Tuning a nanobody against uroporphyrinogen-III synthase

The surface this nanobody covers on uroporphyrinogen-III synthase from Campylobacter avium is mostly helix and loop, with a little strand, and it mixes oily leucines with charged side chains. Every structure here, and every gain, loss or tie in binding, is a computed estimate rather than a measurement.

Target sequence: MIYLISAKAHNFKAVENICLSKIRLNEIDVNLKDFDTLITSSKNALKSLLKSECELSLKMQILTLSKESAQDFKKLAFKNVKTPKKAYMKDLLNEFQNELKDKKILYLRAKKVSFDLAKKAKNLNIKEIIAYENVYKKHRIKN

Starting nanobody: QVQLQESGGGLVQPGGSLRLSCAASGTIYELLFMGWYRQAPGKERELVASILGEDLTYYAESVEGRFTISRDNVKNTLYLQMNSLKPEDTAMYYCRDNIRNSWGQGTQVTVSS

Predicted complex (target, then binder):
């Protein structure tokens, strides 16, 4: 993810940080067919699937936070793709907790998260995998 | 079933370019999740690049910035543009339909000084 600074008024003295974020992807070494539901908070977890030689089941339920990630799964013809009303993992848990009660759940997450789904949902059968990490890099333009 | 046929391999000098094609045939509607793999002699097959949908791509670190995966769903063809080729890119290259788990026969790429 590239972040542009706010100095669009061509003030070159205010352009000291151009932040470039890169994603480090981990391989996913599980058989996705062993799970009923995939939970992911970001399309970056989907990129980890791209890196892996995972087999996919189109019948697998997909719960994801962003409409962009949901659209990518729908383009793969997954039949059951859902997002919460608010795009937060807390809201996903609150909205879908009863639906998930008897499911085998694969949770693909970032290394750093603000909501620890596995700790907050100990009553669910969740296998948690750290699938990606945001790696922050800076580029600076100097006079 | 889908059948995949690679083409475009060959012999090239270091720094050169090649474009691989993977033509898909059979009963298919769209090449949604495709990948290019390669296998050098005596080594395990490795993922080189993959594409999902229109624009979600992954590249192995060794080829990032030099190779570009693309797809033409009208022609049912997957492409791999390979630039700035190095001797270590020498391998048999295979395309794969990751949804149908179908593999092509491979096309040889040889980069020799």
């Amino acid at each position: 993810m590239i972040y542009l600074i706010s100095a669009k008024a061509h003030n070159f003295k205010a352009v000291e940080n151009i932040c470039l974020s890169k994603i480090r992807l981990n391989e996913i070494d599980v058989n996705l067919k062993d799970f009923d539901t995939l939970i992911t908070s970001s399309k970056n977890a989907l990129k980890s699937l791209l890196k892996s030689e995972c087999e996919l089941s189109l019948k697998m339920q997909i719960l994801t936070l962003s409409k962009e990630s949901a659209q990518d799964f729908k383009k793969l013809a997954f039949k059951n793709v859902k997002t919460p009303k608010k795009a937060y993992m807390k809201d996903l848990l609150n909205e879908f907790q009863n639906e998930l009660k008897d499911k085998k759940i694969l949770y693909l997450r970032a290394k750093k998260v603000s909501f620890d789904l596995a700790k907050k949902a100990k009553n669910l059968n969740i296998k948690e995998i750290i699938a990606y990490e945001n790696v922050y890099k800076k580029h600076r333009i100097k006079n | 079933q889908v059948q995949l046929q690679e083409s475009g391999g060959g012999l090239v000098q270091p720094g050169g370019s090649l474009r691989l094609s993977c033509a898909a045939s059979g009963t298919i509607y769209e090449l949604l999740f495709m990948g290019w793999y390669r296998q050098a002699p005596g080594k395990e097959r490795e993922l080189v690049a993959s594409i999902l949908g229109e624009d979600l791509t992954y590249y192995a670190e060794s080829v990032e910035g030099r190779f570009t995966i693309s797809r033409d769903n009208v022609k049912n063809t997957l492409y791999l543009q390979m630039n700035s080729l190095k001797p270590e890119d020498t391998a048999m290259y295979y395309c794969r339909d990751n949804i149908r788990n179908s593999w092509g026969q491979g096309t040889q790429v040889t980069v020799s000084s």

Residues are numbered sequentially along each chain, not by an antibody scheme. Each step mutates the running best, initially the starting nanobody, which has no reliable placement on the target.

Q: What happens to predicted affinity when F33W and L52E are introduced into the binder?

A: It falls. CDR1 gains a larger ring and CDR2 trades a hydrophobic side chain for a charge, but with neither design reliably docked, no contacts explain the loss.

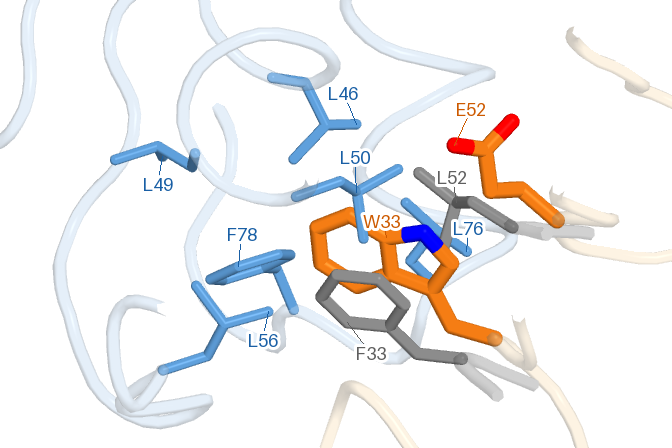
F33W and L52E near target L50, L56 and L76, with old side chains gray, new ones orange and target residues blue. Only one of the repeated predictions is pictured each time, with dashes for its possible hydrogen bonds; the text goes by what most predictions agree on, which may be fewer bonds.

Q: Tighter or looser binding after L52Y and Y58F?

A: Looser, by prediction. These CDR2 mutations add a ring at 52 and remove a hydroxyl at 58. The placement stays uncertain, and so does the cause.

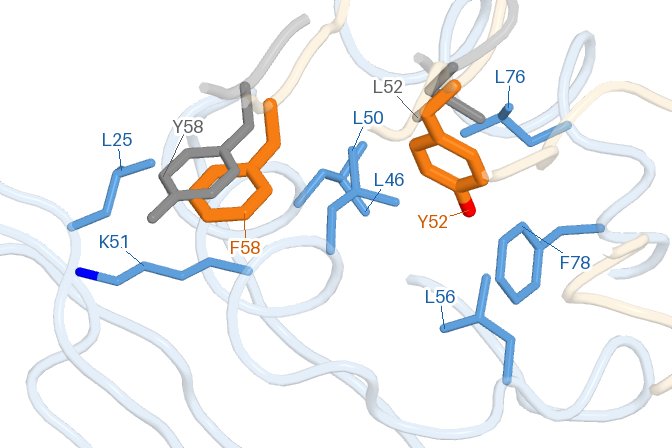
L52Y and Y58F near target L25, L50 and L76.

Q: Do L52W and E54D strengthen how the binder holds onto the target?

A: No, computed binding stays roughly where it was. A bulkier ring and a shorter acid in CDR2 leave the docking unresolved.

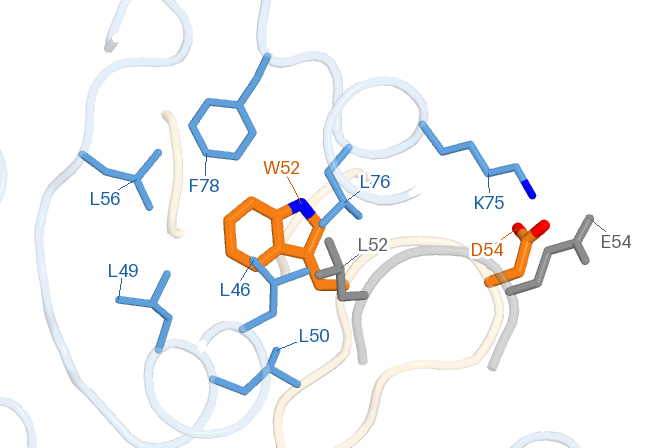
L52W and E54D near target L50, K75 and L76.

Q: Is the L52V, Y58F variant an improvement or a regression over the running best?

A: A predicted regression, again without trustworthy contacts. Y58F has now lost alongside both a large and a small residue at 52, which casts suspicion on it without isolating it.

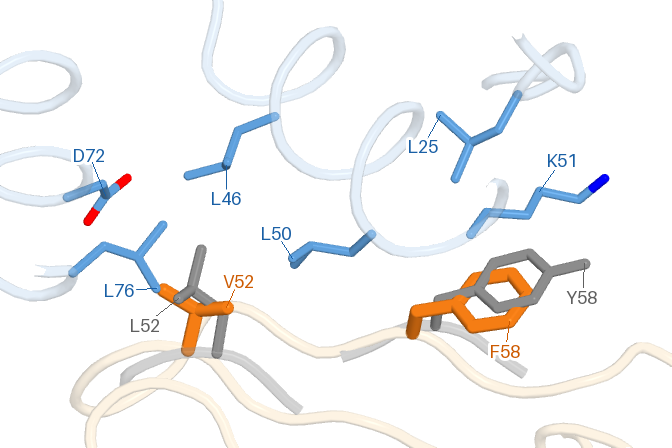
L52V and Y58F near target L25, L50 and L76.

Q: What happens to affinity when L32I in CDR1 and N98R in CDR3 are introduced?

A: Predicted affinity rises sharply, and the binder now has a well-defined position. Its I32 rests against target L58, while its R98 hydrogen-bonds to the backbone of target L50 and S52. Arginine's reach and multiple donors plausibly suit exposed backbone carbonyls, though the two mutations share the credit. Both are carried forward.

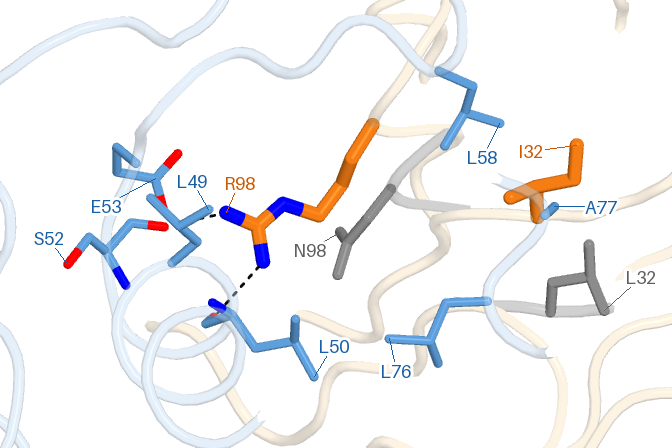
N98R and L32I near target L50, S52, E53 and L58.

Q: Tighter or looser binding after S50P and L56M in CDR2?

A: Looser in the model. Proline lacks serine's hydroxyl, and the hydrogen bond to the backbone of target L50 disappears. Binder M56 reaches target K43 but gives up L76. Binder L47 and L52 also part from target K51 and L56, respectively, suggesting a wider disturbance.

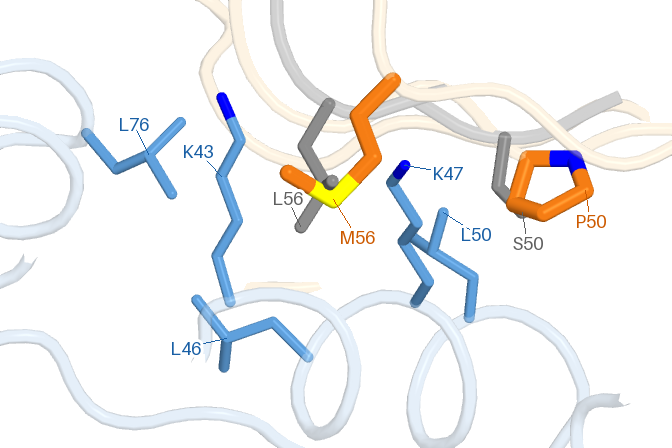
L56M and S50P near target K43, L46, L50 and L76.

Q: Do T57F in CDR2 and I99M in CDR3 strengthen the binder's hold?

A: No, predicted binding gets weaker. The new ring only grazes target K47 and L50, and the methionine keeps target L58 but loses L56. Binder S50 also loses its backbone hydrogen bond, and binder L56 leaves target L76. The added bulk seems to buy little.

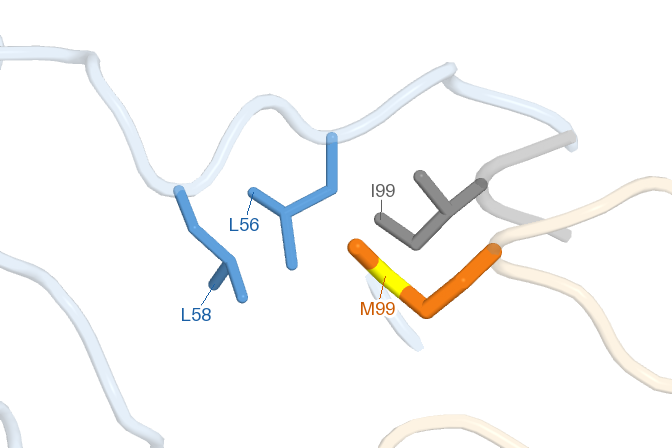
I99M near target L56 and L58.

Q: Is the F33Y, L56I, I99M variant an improvement or a regression over the running best?

A: A predicted improvement. Binder Y33 keeps the ring's packing against target L50 and L56 and adds a hydrogen bond to the backbone of C54. Binder I56 retains only target L46, and M99 only L58. Binder L47 shifts from target K51 to E53, where R98 now packs and bonds to the backbone, while S50 and R98 lose their bonds to target L50. The new hydroxyl is an appealing explanation, but it is not tested alone. All three mutations are kept.

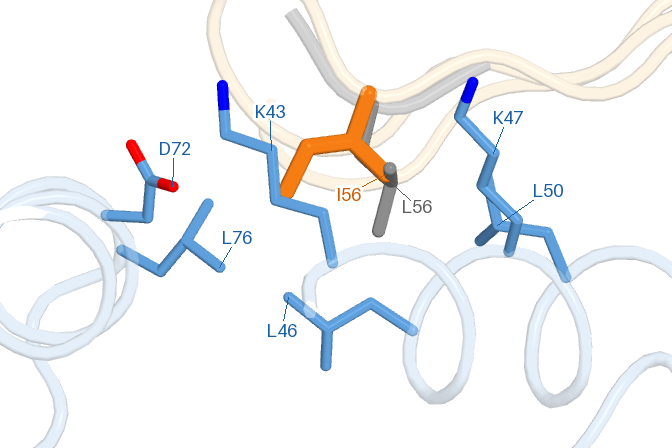
L56I near target L46, K47, L50 and L76.

Q: What happens to affinity when I28D and Y29E are introduced into CDR1?

A: Computed affinity holds steady. Neither position engages the target consistently before or after, which probably explains why acids are tolerated. Binder I32 picks up contact with target L58, but the running best is unchanged.

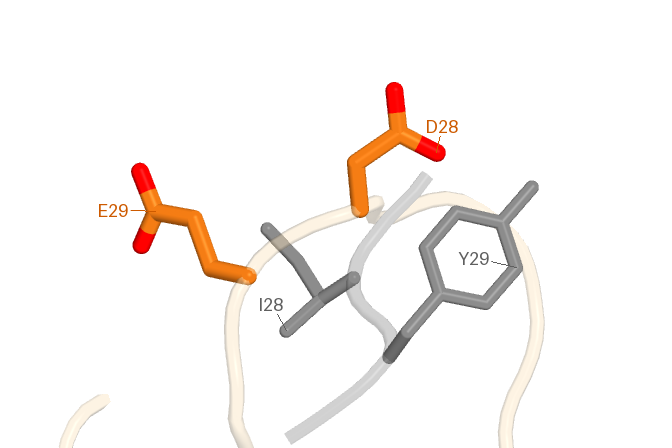
I28D and Y29E, with no target residue close enough to draw.

Q: Tighter or looser binding after Y33W and Y58V?

A: Looser, as modelled. Tryptophan still lies against target L50 and L56 and adds E55, but loses the bond to C54. Valine keeps target L50 and gains K47 while giving up L25 and K51. Binder Y37 and L47 lose their packing with target E53, and R98 moves its backbone bonding from E53 to L50 and S52. Losing either tyrosine could be responsible.

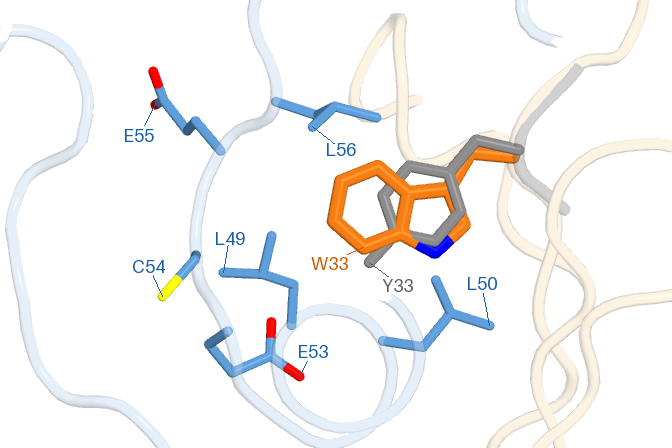
Y33W near target L50, C54, E55 and L56.

Q: Do I28D, E54D and T57F strengthen the binder's hold?

A: No, binding is predicted to weaken. Position 28 stays out of contact and 57 stays marginal. Binder E54 had a salt bridge with target K75 that the shorter aspartate does not make, so lost reach is a likely cause.

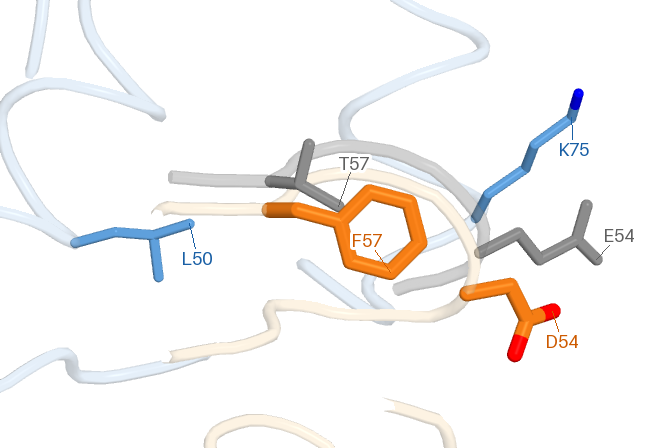
T57F and E54D near target L50 and K75.

Q: Is the I28D, E30R, T57F variant an improvement or a regression over the running best?

A: Neither; its predicted binding is on par, and it is not kept. CDR1 positions 28 and 30 make no lasting contact, and F57 merely brushes target K47 and L50. Binder I56 gains target K47, while binder R96 loses its salt bridge to target E53. Tolerance of I28D and T57F here points further toward E54D as the previous step's problem.

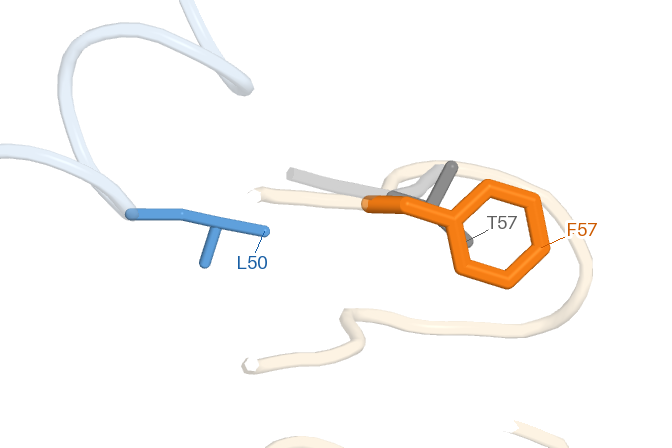
T57F near target L50.

Q: What happens to affinity when G53K and Y58H are introduced into CDR2?

A: Predicted affinity falls steeply, and the binder can no longer be placed reliably. Binder G53 lay at the edge of target L76, where lysine may not fit. Histidine, smaller and more polar than tyrosine, may cover target L25, L50 and K51 poorly.

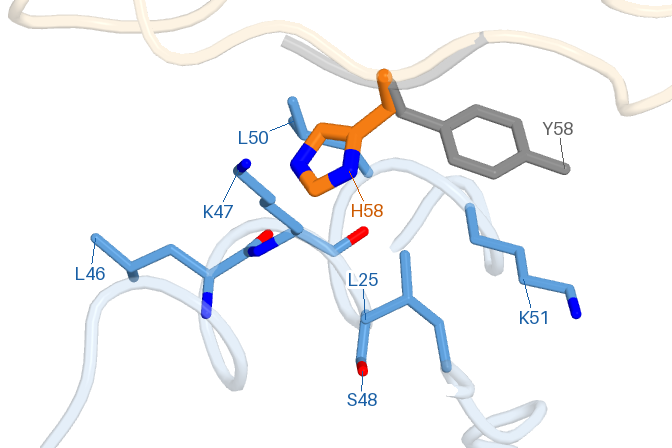
Y58H laid onto the earlier design's pose, near target L25, L50 and K51.

Q: Tighter or looser binding after T57R and Y58M?

A: Far looser, by prediction, with no dependable docking. Judging from the old contacts, arginine may bring positive charge too near target K47, and methionine may be a poor substitute for the flat ring against target L25, L50 and K51.

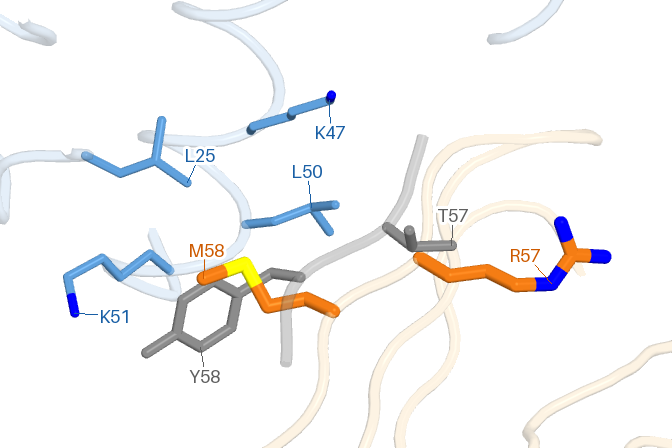
Y58M and T57R near target L25, K47, L50 and K51.

Q: Do D55T in CDR2 and R96L in CDR3 strengthen the binder's hold?

A: Yes, they strengthen predicted binding, and both are kept. Yet binder D55 had a salt bridge with target K43, binder R96 had one with target E53, and neither replacement makes a persistent contact. D55 also sat near the like-charged target D72, so relief of repulsion may help. The contacts do not fully explain the gain.

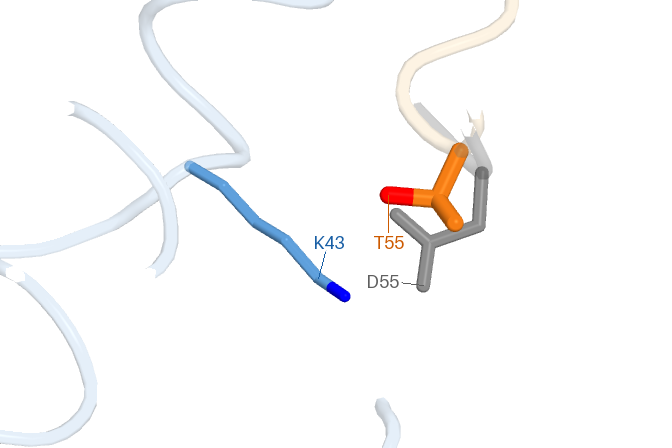
D55T near target K43.

The best design overall carries L32I, F33Y, D55T, L56I, R96L, N98R and I99M. It has a confidently modelled interface and is predicted to bind far better than the start.

Final sequence: QVQLQESGGGLVQPGGSLRLSCAASGTIYELIYMGWYRQAPGKERELVASILGETITYYAESVEGRFTISRDNVKNTLYLQMNSLKPEDTAMYYCLDRMRNSWGQGTQVTVSS

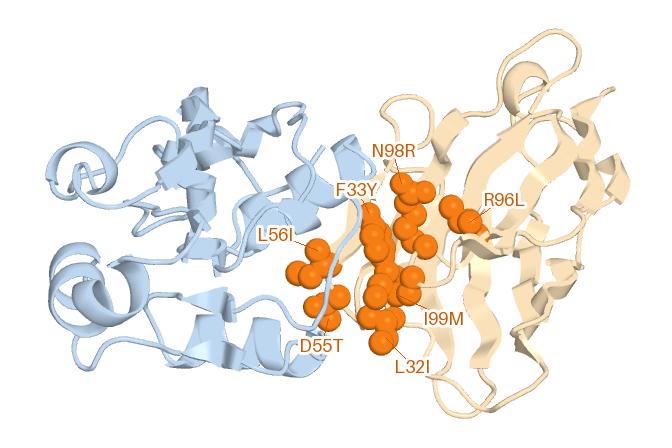
The whole final complex, with the target pale blue, the binder pale orange and side chains that differ from the start as orange spheres.

The predictions favor hydrophobic cover for the target's leucines. Binder L52 meets target L46, L50, L56 and L76; binder I56 meets target L46, L76, K43 and K47; and binder I32 and M99 share target L58. Tyrosine is favored at 33, where it combines packing with a bond to the backbone of target C54, and at 58, where it spans target L25, L50 and K51. Target E53 is the polar focus: a long donor, binder R98, bonds to its backbone, while framework Y37 hydrogen-bonds to it and framework L47 lies against it. Framework E64 adds a contact with target M1.

The predictions argue against replacing binder Y58, since every such variant lost, although each carried another mutation. With the same caveat, they discourage tryptophan at 33, proline at 50, lysine at 53, arginine at 57 and a shorter acid at 54. Charges at 28 to 30 offer no evident benefit, and uncharged residues at 55 and 96 are favored together, even at the cost of salt bridges.